Antibody Fv designs against a molybdopterin synthase sulfur carrier subunit

The binder covers one face of the molybdopterin synthase sulfur carrier subunit from an unclassified Chloroflexota bacterium: a short helix, the loop that follows it, part of a strand and a second loop nearer the N-terminus. This surface mixes charged side chains with small nonpolar patches. All structures and binding outcomes here are computed, and none has been checked by experiment.

Target sequence: MIVHVRLHTTLRKETPQGVIDRLDLELEPGATVAEVLARLEIRPRGGSVLMAVNGKLVKGDHGLDDGDELRLVPSVSGG

Starting Fv: VH: EVQLVQSGAEVKKPGSSVKVSCKASGGSISDFSVNWVRQAPGQGLEWMGGIDPYYNVANYAQKFQGRVTITADESTSTAYMELSSLRSEDTAVYFCARLDEESGFALDIWGQGTMVTVSS VL: QSVLTQPPSASGTPGLRVTISCSGSSSYTENMSMNWYQHLPGTAPKLLIHSNSERPSGVPDRFSGSKSGTSASLAISGLQSEDEADYYCAALDIIRNRVVFGGGTKLTVL

Folding the sequences together gives this model.
Amino acid sequence: MIVHVRLHTTLRKETPQGVIDRLDLELEPGATVAEVLARLEIRPRGGSVLMAVNGKLVKGDHGLDDGDELRLVPSVSGG
Amino acid sequence: EVQLVQSGAEVKKPGSSVKVSCKASGGSISDFSVNWVRQAPGQGLEWMGGIDPYYNVANYAQKFQGRVTITADESTSTAYMELSSLRSEDTAVYFCARLDEESGFALDIWGQGTMVTVSS
Amino acid sequence: QSVLTQPPSASGTPGLRVTISCSGSSSYTENMSMNWYQHLPGTAPKLLIHSNSERPSGVPDRFSGSKSGTSASLAISGLQSEDEADYYCAALDIIRNRVVFGGGTKLTVL
């Protein structure tokens, strides 16, 4: 299945080809948001990541479906 | 800095299993994903799979799906790779390596390797 | 077919420059960050280049990498006898959740 991932602010990936703020990932049926976080190596230490599937806030154990849009937003970065 | 130290060489019979350990020192294994790569004699490097210990999520190369199990024990900072139903073609050196997102998702730190010999 | 293709061998003369190519087999490889490993028999592989052209600390500046589209290259200037090794290009295919290695290039220093 394909999931459309949108990465916001500091979660965007810097590459030699530029900043990546969106990815279409191939996932096994029954994959969860946590599996996407693992693949992108997003490990919130002392903060959190807001996760929305098709505009609805979810937790890491939320199951994904083909064509879902997953938005990942860091929690407030301290300053 | 982080170092990866693997278990010692093993000699196995066909049809048995092997479990290779990979201990992280100088850092926590839950800070990175651990990947397993092997090289059979006269062959190139071959990725087998990996684990993210923070999420406890493993993934496997299609060739090894169903024969390989990759696990981690955060309390001992150790990852394990178990390969079952061994054949002579599984004779290889097995490496664990850290995958570093900041370095272009490169395998920047490698264990010393574990020779596994499968003989009939 | 291999996702990343390398020549099986290359040779160079001490003091001169050699290049090792790595070609991606399809257009999606344009977006991969290419990494290069040196592998001396009996040792663990060593990361030489990451992110197409970046050298980790401790890697001499005579090693350089480049990438244009689906094609990547490792260059070694001032070639030394200890550079005789196997060289692998590699990348994370994050979309398909796999690490991909080229077939490797055996470099001989003559």

Numbering is sequential along each chain and follows no antibody scheme. Binder residues carry the prefix VH or VL, and residues without a prefix belong to the target. In the starting model, the VH loops lie along the stretch from Glu35 to Arg45 and reach Lys13, while the VL loops meet Pro16, Glu26, Arg39 and Leu40. Each round mutates the best design so far, called the template, and is compared with it.

Round 1. The mutation is VH serine 30 to tryptophan, in CDR-H1, where the serine's backbone hydrogen bonds to Arg45. Predicted binding by the variant trails that of the template. The model cannot place the variant reliably, so its contacts are unknown. A backbone bond gains nothing from a larger side chain, and the bulky indole may disturb the loop that presents it.

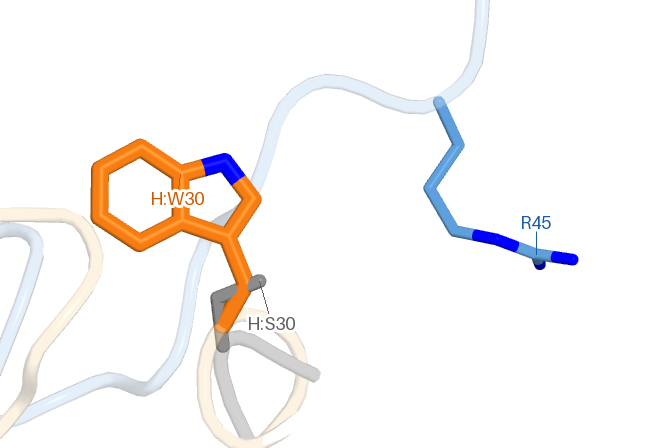
VH serine 30 to tryptophan beside Arg45, with the old side chain in gray, the new one in orange and the target in blue. In every panel, a dashed line is a polar contact in that particular model; the description keeps to bonds found in a majority of the models.

Round 2. VH tyrosine 54 becomes isoleucine. This CDR-H2 tyrosine rests against Arg43, Pro44 and Arg45 and hydrogen bonds to the Pro44 backbone. The computed verdict is that the change strongly destabilizes binding. No dependable binding mode emerges. Isoleucine is shorter and has neither a flat ring nor a hydroxyl, so it probably cannot cover the proline and arginines or replace the bond.

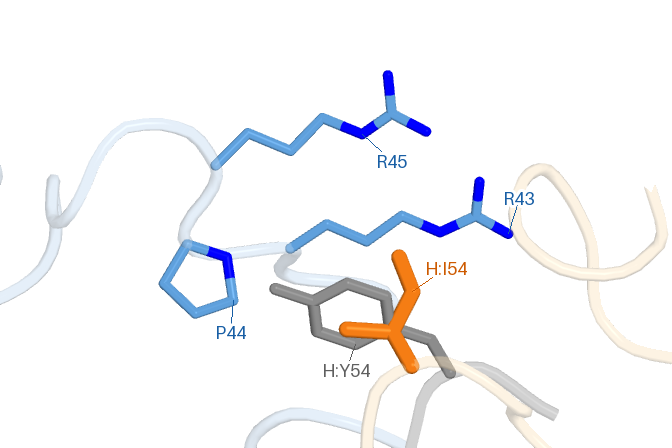
VH tyrosine 54 to isoleucine, with Arg43, Pro44 and Arg45.

Round 3. VL asparagine 97, which lies against Arg39 from CDR-L3, changes to arginine. The modelled interface is likely worse than the template's. The variant's placement is uncertain, but a long, positive side chain next to Arg39 would plausibly bring both crowding and repulsion.

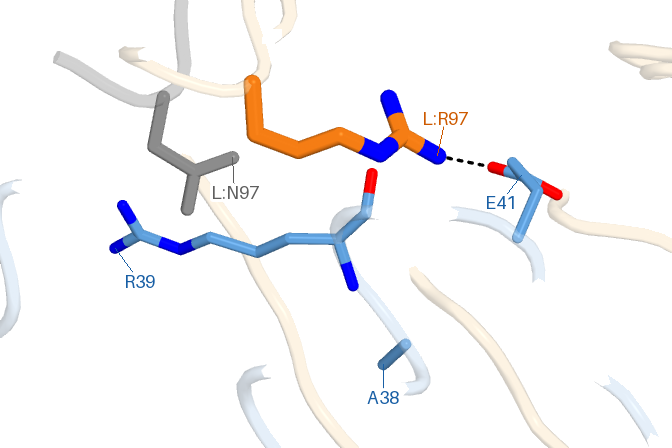
VL asparagine 97 to arginine, with Ala38, Arg39 and Glu41.

Round 4. This round tries VH tyrosine 55 to arginine. The CDR-H2 tyrosine contacts Leu37, Ala38 and Ile42 and hydrogen bonds to the Ile42 backbone. Binding drops sharply, according to the model, which settles on no clear arrangement of the complex. The patch at the end of the helix is nonpolar, and it likely suits a rigid ring with a polar tip much better than a flexible, charged chain.

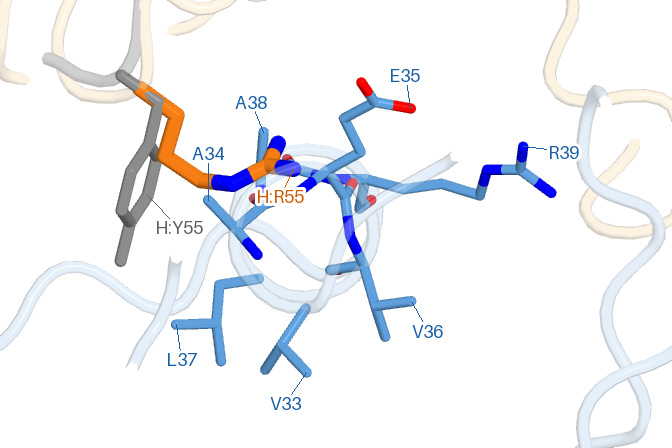
VH tyrosine 55 to arginine, laid onto the template's pose beside the target stretch from Val33 to Arg39.

Round 5. Two mutations come together: VH tyrosine 54 to aspartate and VL isoleucine 94 to asparagine. The tyrosine covers Arg43 through Arg45, while the isoleucine, in CDR-L3, touches Arg39 and Leu40 and makes a backbone hydrogen bond to Arg39. Introduced into this binder, the pair severely impairs predicted binding. There is no trustworthy structure to inspect. Both changes replace a packing surface with a small polar group, and round 2 suggests that losing the tyrosine could be enough, so the cost at VL 94 is unknown.

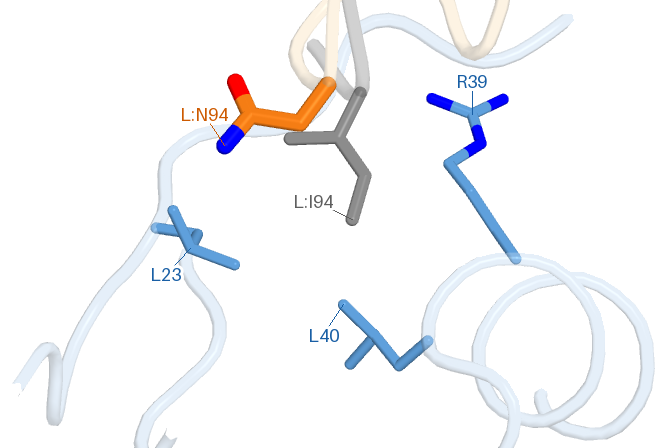
VL isoleucine 94 to asparagine, laid onto the template's pose near Leu23, Arg39 and Leu40.

Round 6. The mutation is VH aspartate 31 to threonine, in CDR-H1. The aspartate forms a salt bridge with Arg45, and its backbone hydrogen bonds to Arg43. The variant is expected to bind less well than the template. Its contacts cannot be read with confidence, but neutral threonine cannot form the salt bridge, and removing a negative charge beside two arginines is a likely cost.

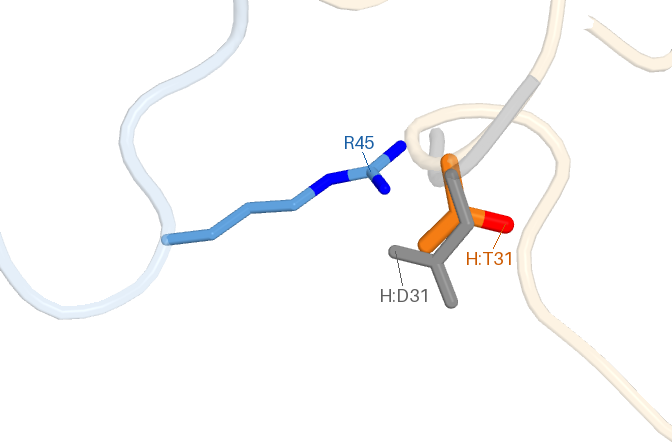
VH aspartate 31 to threonine, with Arg45.

Round 7. VL asparagine 52, in CDR-L2, becomes histidine. The asparagine sits against Pro16. The change is computed to be strongly destabilizing for binding, and the complex is left poorly defined. The larger ring may not fit against the proline loop, although one packing contact does little to explain so large an effect.

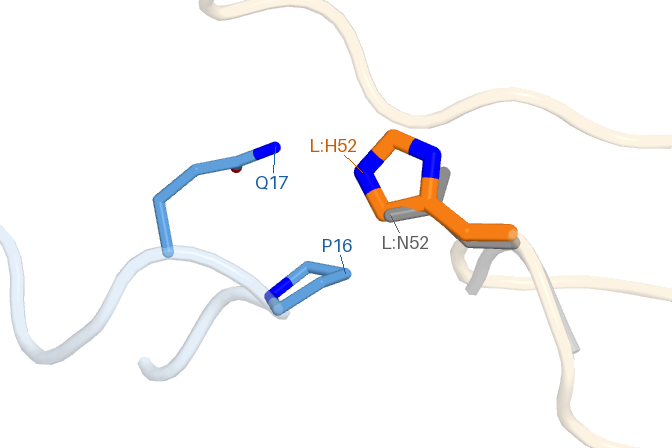
VL asparagine 52 to histidine, with Pro16 and Gln17.

Round 8. VH aspartate 52 to asparagine is combined with VH tyrosine 55 to arginine. The aspartate, also in CDR-H2, touches Ala38 and forms a salt bridge with Arg43, and the tyrosine covers Leu37, Ala38 and Ile42. The predicted interface is far worse than the template's, with no reliable placement. The arginine alone gives a large loss in round 4, so this result says little about the asparagine.

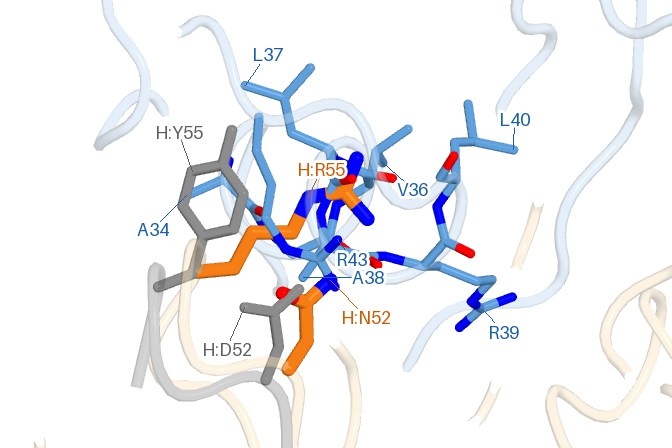
VH aspartate 52 to asparagine and tyrosine 55 to arginine, laid onto the template's pose near Leu37, Ala38 and Arg43.

Round 9. This round tries VL arginine 96 to lysine, at the CDR-L3 position that forms a salt bridge with Glu26. Modelled binding falls, and the variant's position on the target is unresolved. Lysine keeps the charge, so the result suggests that geometry matters too: arginine reaches farther and can offer a carboxylate two hydrogen bonds at once.

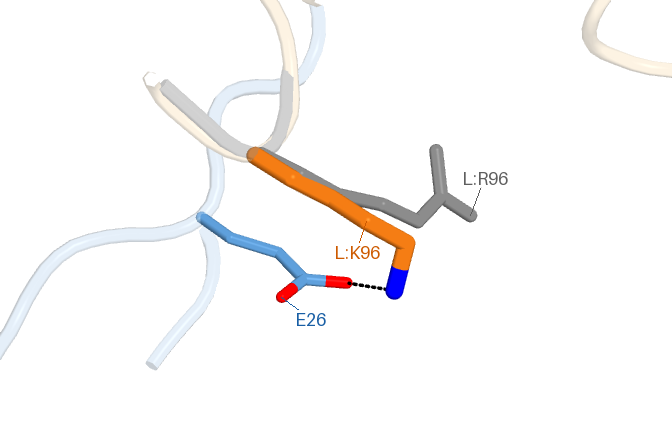
VL arginine 96 to lysine, with Glu26.

Round 10. VL asparagine 97, the neighbor of Arg39, changes to glycine. The mutation improves predicted binding, and the variant becomes the template. The glycine only grazes Arg39, and elsewhere the VH Ser30 backbone loses its bond to Arg45, so added contacts do not explain the gain. Taken with round 3, the result suggests that Arg39 needs room here, or that CDR-L3 benefits from the backbone freedom of glycine.

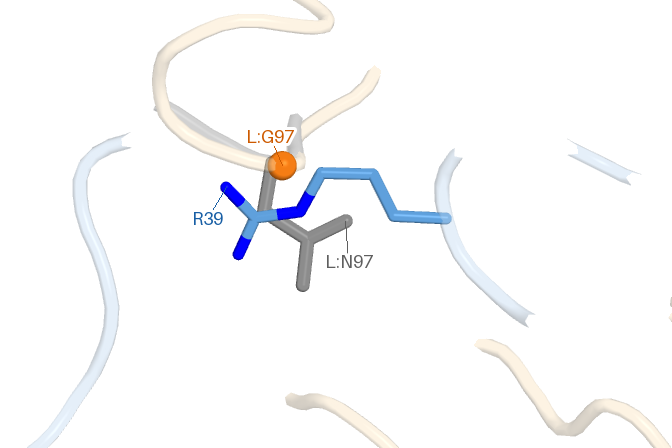
VL asparagine 97 to glycine, with Arg39.

Round 11. The mutation is VL serine 33 to glycine, in CDR-L1, where the serine makes only glancing contact with Pro16 and Gln17. Predicted binding far surpasses that of the template, and the glycine is carried forward. It still just brushes Pro16, but the adjacent VL Met32 now packs against Thr15, and VH Tyr55 extends its contact to Ala34. Removing the side chain may let the Fv settle closer to the target, with the benefit appearing at other residues.

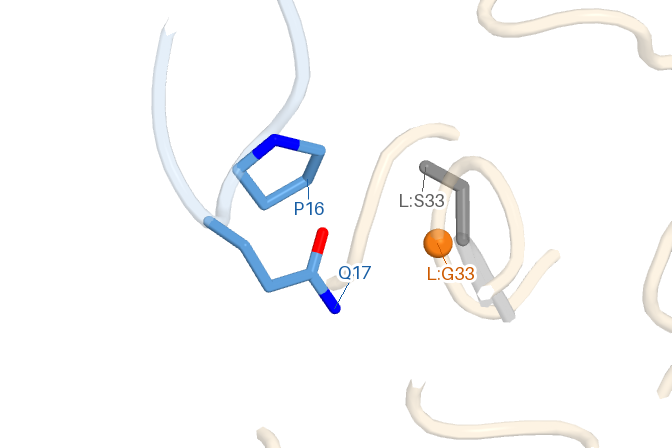
VL serine 33 to glycine, with Pro16 and Gln17.

Round 12. VH phenylalanine 32 becomes lysine and VH leucine 99 becomes aspartate. The phenylalanine, in CDR-H1, is in marginal contact with Arg43, and the leucine, in CDR-H3, lies against Glu41. Together they are computed to destabilize binding. The lysine remains at the fringe of Arg43, while the aspartate puts a negative charge close to Glu41. VH Glu101 and VH Phe105 lose their packing against Lys13, and VH Asp52 is no longer close to Glu41. Repulsion between the new aspartate and Glu41 is a plausible cause, but neither mutation is tested alone.

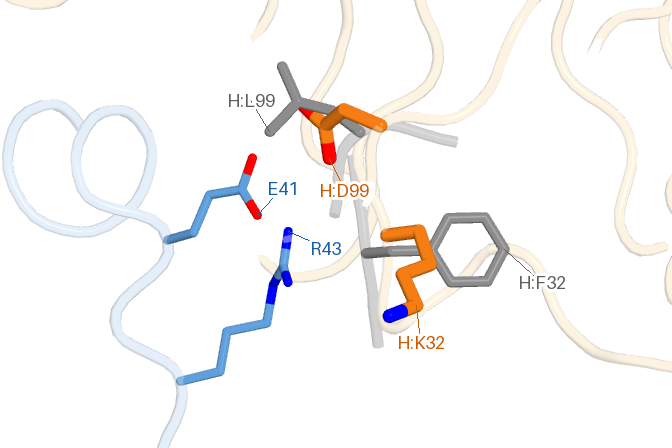
VH leucine 99 to aspartate and phenylalanine 32 to lysine, with Glu41 and Arg43.

Round 13. VL arginine 96 changes to aspartate. In this template the arginine both packs against Glu26 and forms a salt bridge with it. The modelled interface is likely much worse than the template's, and no credible binding mode is found. Reversing the charge would turn attraction to Glu26 into repulsion, which fits a larger loss than lysine causes in round 9.

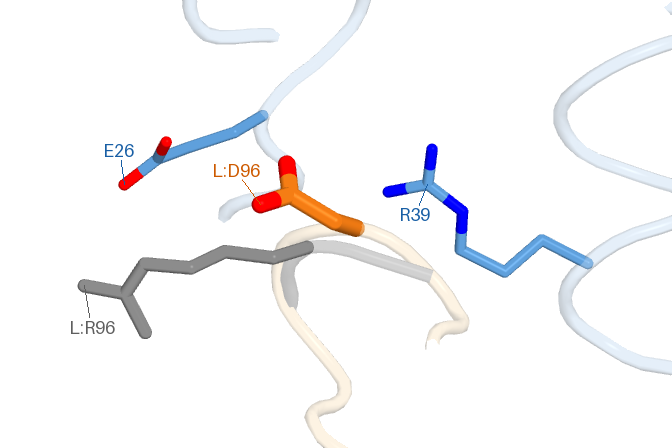
VL arginine 96 to aspartate, laid onto the template's pose near Glu26 and Arg39.

Round 14. This round pairs VH aspartate 52 to asparagine with VL asparagine 31 to isoleucine. The aspartate contacts Ala38 and bridges to Arg43, but also sits near the like charge of Glu41. VL Asn31, in CDR-L1, scarcely reaches Gln17. Binding rises, according to the model, and both mutations enter the template. VH Asn52 keeps the Ala38 contact and gives up the salt bridge, gaining a hydrogen bond to the Ala38 backbone. VL Ile31 lightly touches Thr15, Pro16, Ile20 and Leu23. The backbone bond to Arg43 passes from VH Asp31 to VH Ser30, and VH Glu101 stops packing against Lys13. Relief of the repulsion with Glu41 and the added nonpolar contact could each help, and their shares cannot be separated. The large loss in round 8 now looks attributable to the arginine at VH 55.

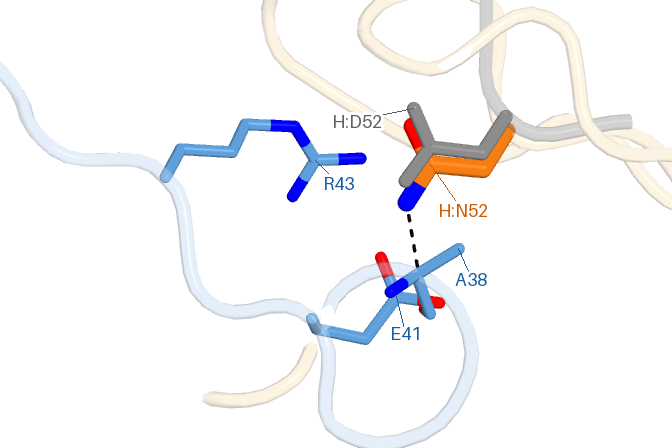
VH aspartate 52 to asparagine, with Ala38, Glu41 and Arg43.

Round 15. The mutation is VH tyrosine 55 to methionine. The tyrosine still covers Leu37, Ala38 and Ile42 and bonds to the Ile42 backbone. The substitution greatly impairs predicted binding. Methionine packs against Ala34, Leu37 and Ala38 but loses both interactions with Ile42, while VH Asp31 regains its backbone bond to Arg43. Nonpolar character alone appears insufficient: as in round 4, the replacement lacks the ring and hydroxyl that reach Ile42.

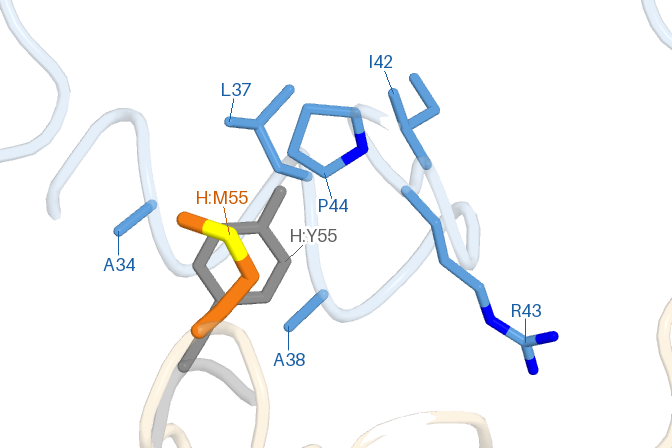
VH tyrosine 55 to methionine, with Ala34, Leu37, Ala38, Ile42, Arg43 and Pro44.

Round 16. VH serine 30, whose backbone now hydrogen bonds to Arg43, becomes glycine. Predicted binding resembles that of the template, which stays unchanged. Glycine makes the same backbone bond. The serine side chain therefore seems dispensable, although round 1 suggests that a bulky one is unwelcome.

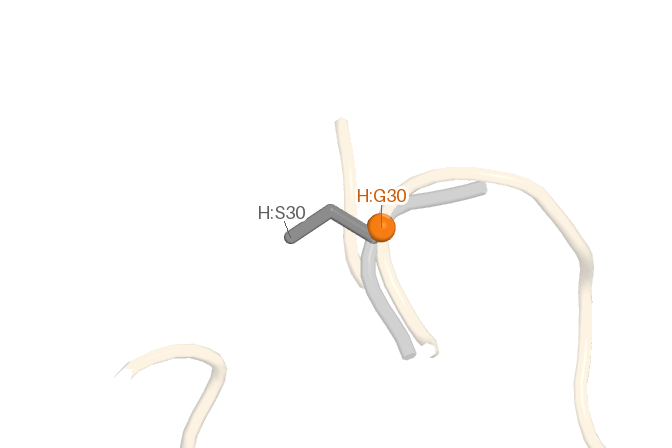
VH serine 30 to glycine, with no target residue close enough to be drawn.

The best design overall is the one from round 14. It carries VH aspartate 52 to asparagine, VL asparagine 31 to isoleucine, VL serine 33 to glycine and VL asparagine 97 to glycine. Its interface is modelled with confidence, and it is predicted to bind far better than the starting Fv.

Final Fv: VH: EVQLVQSGAEVKKPGSSVKVSCKASGGSISDFSVNWVRQAPGQGLEWMGGINPYYNVANYAQKFQGRVTITADESTSTAYMELSSLRSEDTAVYFCARLDEESGFALDIWGQGTMVTVSS VL: QSVLTQPPSASGTPGLRVTISCSGSSSYTEIMGMNWYQHLPGTAPKLLIHSNSERPSGVPDRFSGSKSGTSASLAISGLQSEDEADYYCAALDIIRGRVVFGGGTKLTVL

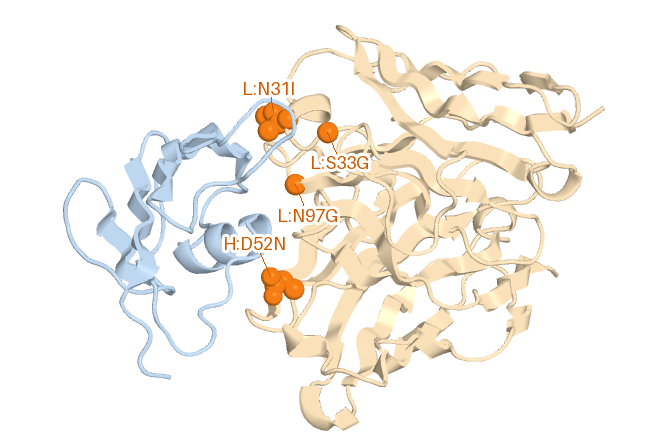
The whole final complex, with the target in pale blue, the binder in pale orange and the side chains that differ from the start as orange spheres.

Against this target, the predictions favor two tyrosines in CDR-H2, with VH Tyr54 over Arg43 and Pro44 and VH Tyr55 over Leu37, Ala38 and the Ile42 backbone. They also favor arginine at VL 96 opposite Glu26, aspartate over threonine at VH 31, and asparagine over histidine at VL 52. In the final model, VL Ile94 and VL Ile95 hold the region of Glu26, Arg39 and Leu40. VH Leu99 and VH Phe105 pack against Glu41, VH Ser33 hydrogen bonds to Glu41 and Arg43, and VH Glu101 pairs with Lys13, though none of these supporting positions is tested alone.

The predicted gains come from glycine at VL 33 and VL 97, where the binder passes close to Pro16 and Arg39, and from the combination of a neutral asparagine at VH 52 with a nonpolar isoleucine at VL 31. The models argue against replacing either tyrosine or VL Arg96, adding bulk at VH 30, placing a positive side chain beside Arg39 and, more tentatively, placing a negative one against Glu41.